Client: Which surface of the target does this nanobody cover?

Consultant: The target is a bacterial SCP orthologue domain-containing protein from Bifidobacteriaceae. The surface in question takes in its N-terminal stretch, a helical face, and a nearby loop leading into a strand.

Client: The target sequence is: MSVILERDIKRGQCAWQSWRESAIKALGDGVEATQINSNILNISLSDEALAVRYSLYLLENKVPGCAVEVRVAPFGAVKILEGPASDPHNLTPPDVIELEPKVWLRLASGVTKWHQEQDFGNISAIGERDDLSDILPL

The starting nanobody is: ELQLVESGGGLVQAGGSLTVSCAASGRTFSINAMGWSRQAPGKERELVAVIKRLGPAKYADTVKGRFTISRDNAKNTLYLQMNSLKPEDTAMYYCAASLSPTSFLDYWGQGTQVTVSG

The predicted pose of the binder on its target:
Amino acid sequence: MSVILERDIKRGQCAWQSWRESAIKALGDGVEATQINSNILNISLSDEALAVRYSLYLLENKVPGCAVEVRVAPFGAVKILEGPASDPHNLTPPDVIELEPKVWLRLASGVTKWHQEQDFGNISAIGERDDLSDILPL
Amino acid sequence: ELQLVESGGGLVQAGGSLTVSCAASGRTFSINAMGWSRQAPGKERELVAVIKRLGPAKYADTVKGRFTISRDNAKNTLYLQMNSLKPEDTAMYYCAASLSPTSFLDYWGQGTQVTVSG
């Protein structure tokens, strides 16, 4: 089941690209990276939701699998990464990473790095596969 | 089967107030998030407000400060208090819910019409 509806893919792509471009511009204008969010960027709630869902769709395609669930409530979640060979039937529940929408969008766009958000306490992660720094930005 | 039934819509003069309600029945223990969307004739559906089960609410900029979303988990009811209404708020208002972290407001009701005159 896809995190984004097929009919929303074009709108999602546009919303994601606009969020990223606005965020990178704001960063270049001197806005503190960890303070960047949709409100500062004047991005609507509807467009924020689409940007999150489209960027999670990109993540799922980049590193498909079922070992880690990345949750960006309330807008969506995806499962990613292959499980270990020692669990061939996927009987172990996925590791969980939980992020606020603004945190996810900053990481996905490259505005902040994983360790920056982690140091600010903005990443909730349970399990061994709890670091996406090699996969981000998208 | 989750069902969402809106009520409380009607005709109100500009500057007035109105509360719309949404009664949820069925798989209500599974509800992850709820929200309100609206659609005016000839326009795309617009997300108005969303609230997690235990989290804070989020609002569209066009309604911030005027609208308040709340939920009564004991009654499985979602509310939208609308103050300082403008003709631009005229729309069909839809209650919506998500039953999992992987979906977003994919269950919604039939809507209740709010018409703001003046």

Consultant: Numbering runs sequentially along each chain, with no antibody scheme. All structures and binding outcomes here are computed, and none has been measured.

Client: The first round combines binder replacements A33N in CDR1 with P101A and T102D in CDR3. The start has no reliable pose to show their old contacts. Is the variant at least as good?

Consultant: No, it is predicted to fall short. It also lacks a dependable pose, so contacts cannot explain the result, and no single replacement can be blamed. The start remains the working design.

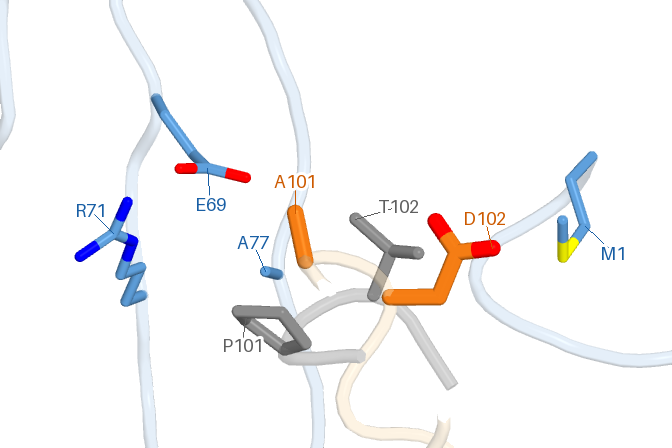
T102D and P101A near target M1, E69, R71 and A77, with old side chains gray, new ones orange and target residues blue. Dashes in these pictures mark polar contacts in a single prediction; a bond that most other predictions lack is treated as absent in the text.

Client: Characterise the outcome of T102E alone, again with the threonine's contacts unknown.

Consultant: Predicted binding improves greatly, and this becomes the working design. A credible pose appears, with binder E102 hydrogen bonding through its backbone to target R53 and resting against target A77. Glutamate's reach may help seat CDR3, despite the like charge of target E69 nearby.

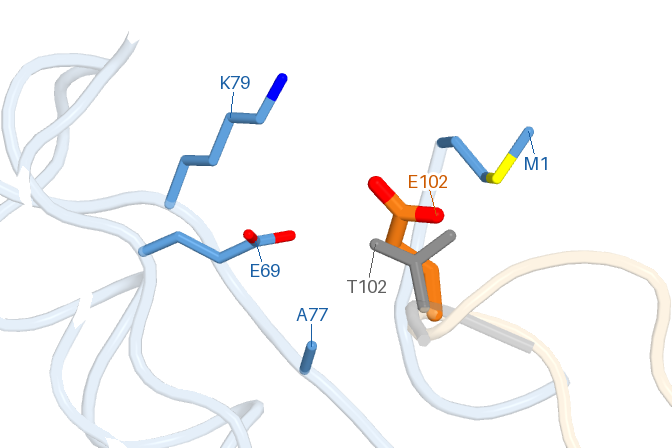
T102E with target M1, E69, A77 and K79.

Client: In CDR3, binder F104 lies against target A49, R53, P74 and F75. Is F104A favourable?

Consultant: No, it is modelled as strongly unfavourable, and the binder can no longer be placed reliably. The ring probably bridges the helix and the target's P74 and F75, a gap a methyl group cannot span.

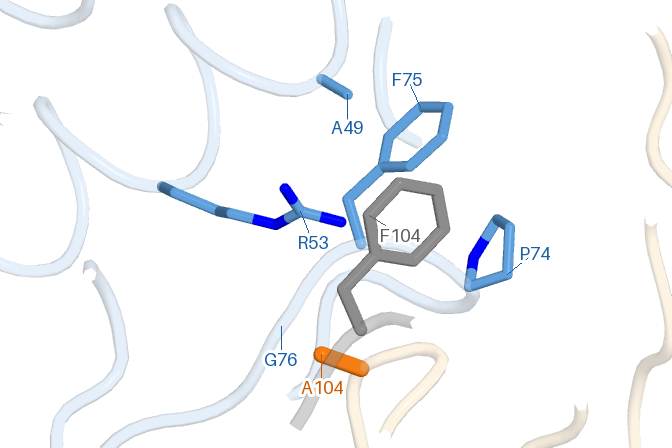
F104A with target A49, R53, P74, F75 and G76.

Client: Its neighbour S103 only grazes target R53 and P74. Does S103D sacrifice binding strength?

Consultant: Yes, much of the predicted strength goes, along with any trustworthy pose. Serine's faint contacts do not explain that, though a second negative charge beside binder E102 may suit this arrangement poorly.

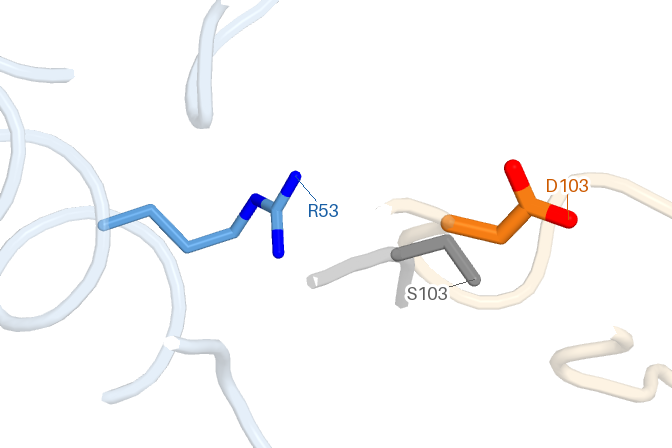
S103D laid onto the earlier design's pose, beside target R53.

Client: Binder P56, in CDR2, makes no consistent target contact. Does P56A at least match the working design?

Consultant: Yes, it is predicted to surpass it, and is carried forward. A56 has no lasting contact either, but binder P101 now meets target R71, while binder framework residue L47 loses a backbone hydrogen bond to target S46. The benefit is presumably indirect, perhaps from a less constrained CDR2 backbone.

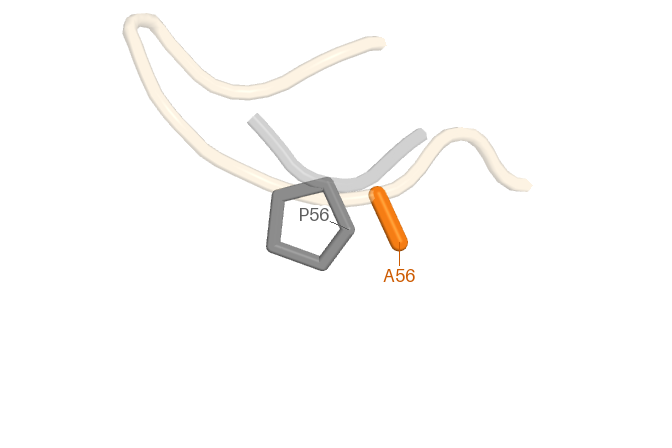
P56A, with no target residue close enough to draw.

Client: Binder K52, also in CDR2, touches target A73 and P74 and forms a salt bridge with target E100. What is the outcome of K52D?

Consultant: Computed binding is about unchanged, so K52 stays. Aspartate only brushes A73 and P74. Binder K58 gains contact with target P101, while the binder's own P101 leaves target R71. The salt bridge seems dispensable.

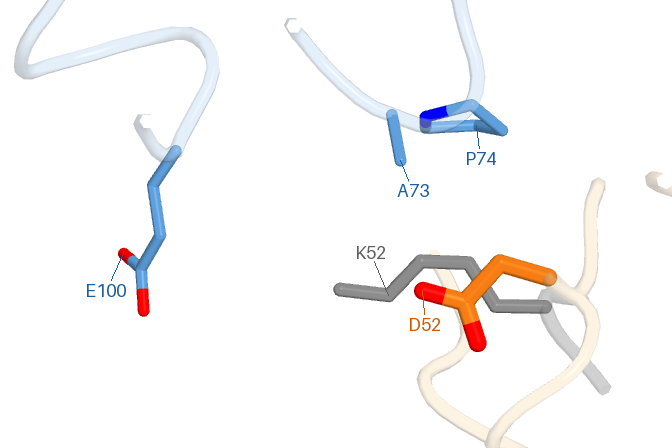
K52D with target A73, P74 and E100.

Client: Is F104V a favourable replacement for the ring that sits against target A49, R53, P74 and F75?

Consultant: No, the prediction is very unfavourable, with no dependable pose. Hydrophobicity alone appears insufficient: short, branched valine probably lacks the ring's reach and flat face.

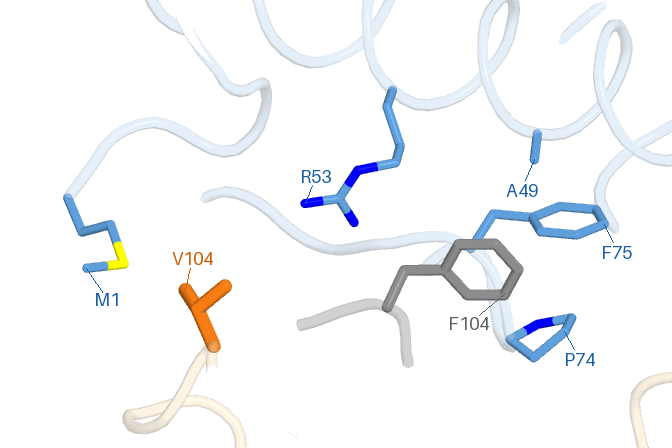
F104V laid onto the earlier design's pose, with target M1, A49, R53, P74 and F75.

Client: The next round combines K52D, L54A and K58A in CDR2. Binder K52 contacts target A73, P74 and E100, and binder L54 has no regular partner. Binder K58 lies against target L45 and F75, with a salt bridge to target E48. Does the combination cost strength?

Consultant: No, predicted strength rises greatly, and all three enter the working design. The pose shifts, with D52 against target P74, A58 against target P74 and F75, and A54 still free. Binder L47, V50 and D61 gain contacts with target S46, F75 and N39 respectively. Binder V50 leaves target L45, binder P101 leaves target R71, and binder K64 loses a hydrogen bond to target N39. Shorter side chains may let this face settle closer, but this round cannot apportion the credit.

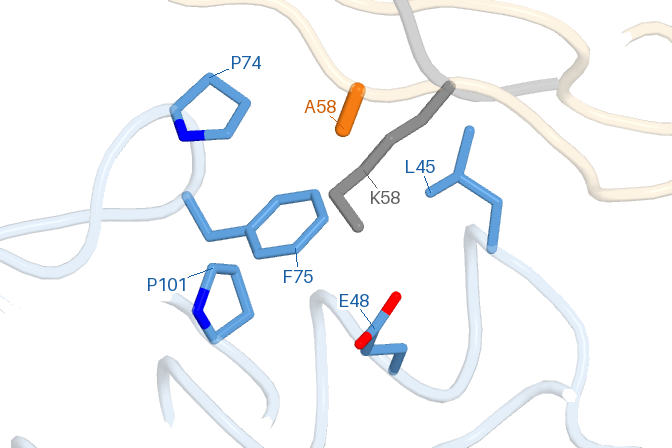
K58A with target L45, E48, P74, F75 and P101.

Client: Binder S103 now touches target L5 and makes a backbone hydrogen bond to target R53. Does S103G meet the working design's standard?

Consultant: Yes, it roughly matches it in the prediction, though S103 is kept. Glycine loses the L5 contact but retains the hydrogen bond, suggesting that the backbone matters most here.

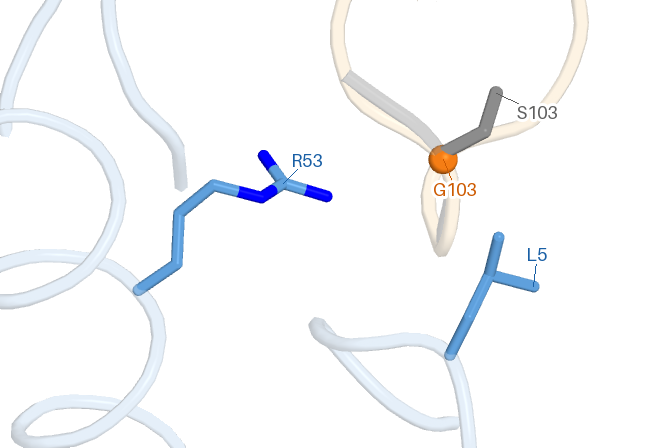
S103G with target L5 and R53.

Client: Characterise I51F, E102L and F104Y together. Binder I51, in CDR2, skims target P74. Binder E102 lies along target S2, I4 and L5, with backbone hydrogen bonds to target L5 and R53. Binder F104 contacts target A49, R53 and F75.

Consultant: Predicted binding is badly impaired. F51 has no stable contact, L102 moves to target I9 and Y57, and Y104 exchanges target F75 for L50. Binder A56 reaches target P74 as binder V50 leaves it, binder S103 loses its bond to target R53, and binder D106 approaches the like-charged target D8. CDR3 seems to be dislodged, though no one replacement can be held responsible.

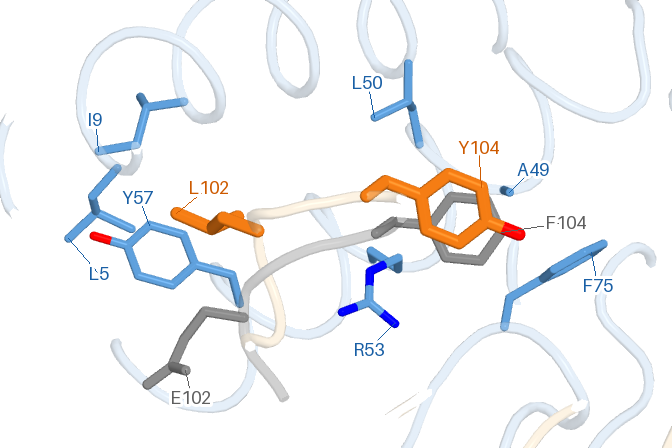
E102L and F104Y, with the old binder laid onto the new pose, among target L5, I9, A49, L50, R53, Y57 and F75.

Client: With binder F104 still against target A49, R53 and F75, would F104M be favourable?

Consultant: No, it is computed to be unfavourable. Methionine keeps target R53 and reaches L50, but gives up A49 and F75. Binder L47 also loses target S46, and binder V50 loses target P74. A long, flexible chain seems only a partial substitute for the ring.

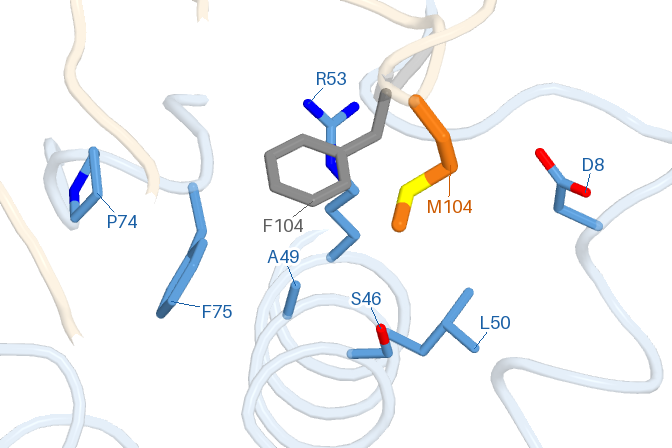
F104M with target D8, S46, A49, L50, R53, P74 and F75.

Client: Does S103D sacrifice strength in the present working design, where the serine touches target L5 and bonds to target R53?

Consultant: No, expected strength is about preserved, and the working design stands. Aspartate makes only glancing contact with both. Binder E102 loses target S2, and binder D106 nears target D8. The same replacement is very damaging in the earlier design, so tolerance probably depends on the pose.

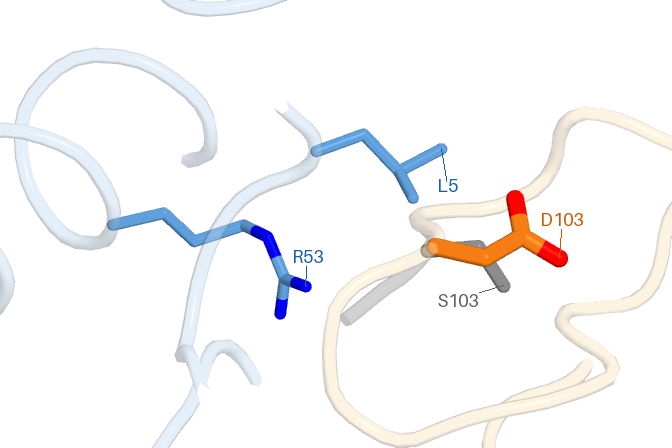
S103D with target L5 and R53.

Client: Take S30D, A58Y and E102D together. Binder S30, in CDR1, has no settled contact, A58 sits against target P74 and F75, and E102 engages target S2, I4, L5 and R53. Does this variant hold level with the working design?

Consultant: No, it is predicted to fall far short. In a shifted pose, D30 stays free and Y58 meets target P74 and P101. D102 keeps its bond to target R53 but leaves the N-terminal stretch for target A77. Binder V50, D52 and D61 lose target F75, P74 and N39 respectively. New hydrogen bonds, from binder K64 to target N39 and binder P101 to target A77, apparently fail to compensate. Bulk at 58 and a shorter acid at 102 could each contribute.

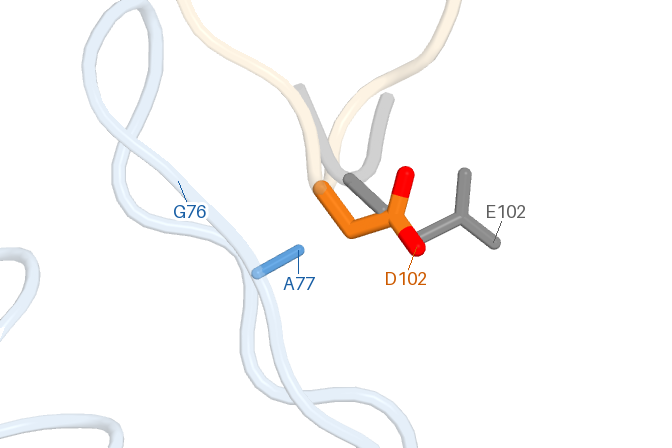
E102D, with the old binder laid onto the new pose, near target G76 and A77.

Client: How would you describe A58K alone, which puts lysine back in place of the alanine against target P74 and F75?

Consultant: Modelled binding is severely impaired. Lysine contacts target L45, F75 and P101, and the pose shifts. Binder V50, D52 and D61 lose the same partners as in the previous round, while binder P101 and E102 move to target A77, leaving E102 near the like charge of target E69. This isolates position 58, suggesting that alanine is important to the earlier CDR2 gain, probably by allowing a closer fit.

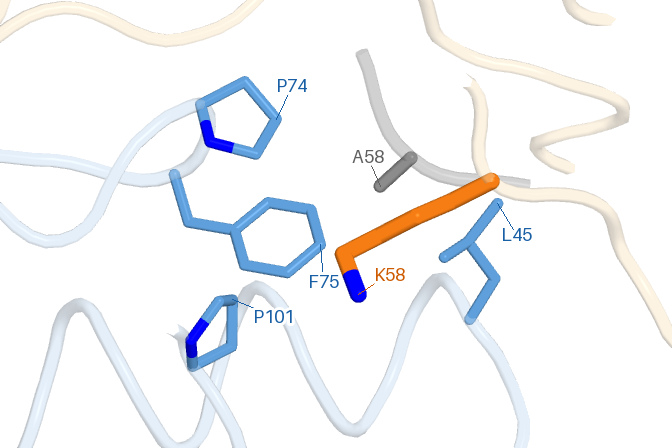
A58K with target L45, P74, F75 and P101.

Client: Binder A33, in CDR1, has no persistent target contact. Is A33P favourable?

Consultant: It is predicted to be neutral, and is not adopted. Proline just brushes target P74, probably too lightly to matter.

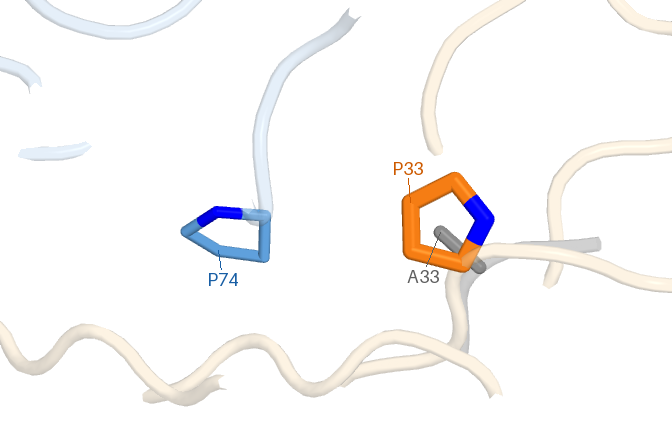
A33P with target P74.

Client: Binder Y59, in CDR2, scarcely reaches target L45. Does Y59G give up strength?

Consultant: No, computed strength is essentially preserved, and Y59 stays. Glycine has the same marginal contact, so the ring seems to add little to the interface.

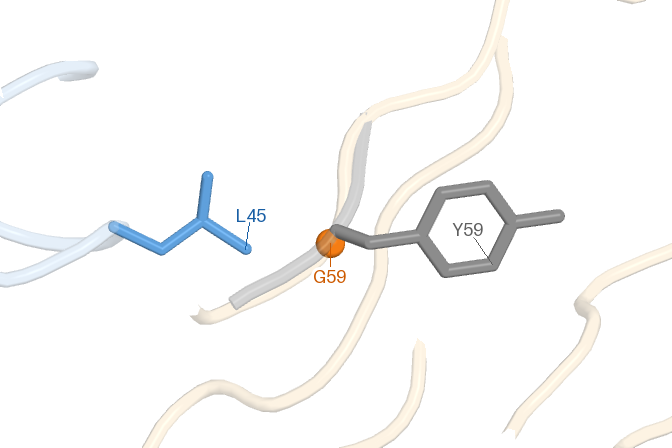
Y59G with target L45.

Client: A58L replaces the binder's methyl group against target P74 and F75. Does it clear the bar set by the working design?

Consultant: No, it falls short in the prediction. Leucine keeps both contacts and adds target L45 and P101, but binder V50 loses target F75. Even uncharged bulk here may hold its neighbours away from the target.

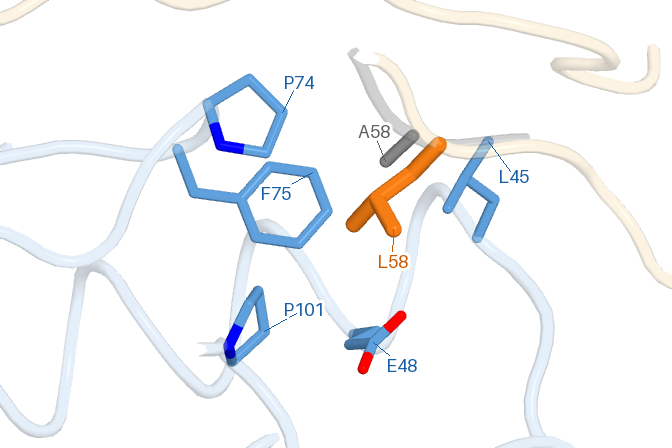
A58L with target L45, E48, P74, F75 and P101.

Client: Which design ranks highest overall?

Consultant: The one carrying K52D, L54A, P56A, K58A and T102E, predicted to bind far better than the start and modelled with a confident interface: ELQLVESGGGLVQAGGSLTVSCAASGRTFSINAMGWSRQAPGKERELVAVIDRAGAAAYADTVKGRFTISRDNAKNTLYLQMNSLKPEDTAMYYCAASLSPESFLDYWGQGTQVTVSG

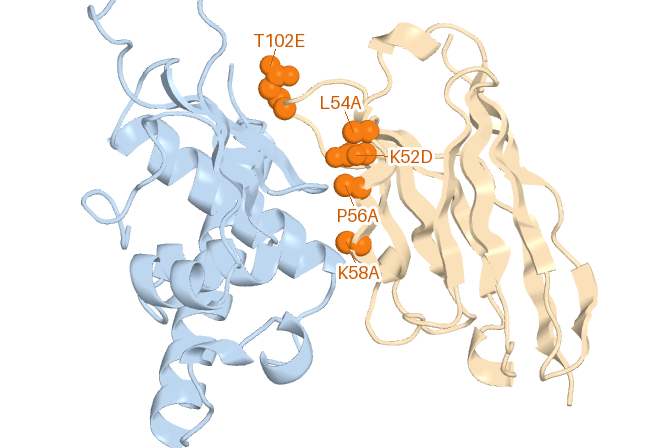
The whole final complex, with the target pale blue, the binder pale orange and side chains that differ from the start as orange spheres.

Client: What does this target want from a binder?

Consultant: The predictions favour a CDR3 whose backbone at 101 to 103 hydrogen bonds to target R53. They favour glutamate at 102, lying along target S2, I4 and L5, and phenylalanine at 104, against target A49, R53 and F75. Binder D106 adds a salt bridge to target R7.

In CDR2, they favour a small residue at 58, with alanine joining binder V50 and D52 over the patch formed by target P74 and F75. Framework residues L47 and D61 extend the interface to target L45, S46 and N39. Binder positions 33 and 59 tolerate the single replacements tried, as does 103 in this pose.

They argue against alanine, valine or methionine at 104 and lysine or leucine at 58. Leucine or aspartate at 102 and tyrosine at 58 or 104 are suspect, but appear only in combinations. A close fit across the whole face seems to matter more than extra contacts from one larger side chain.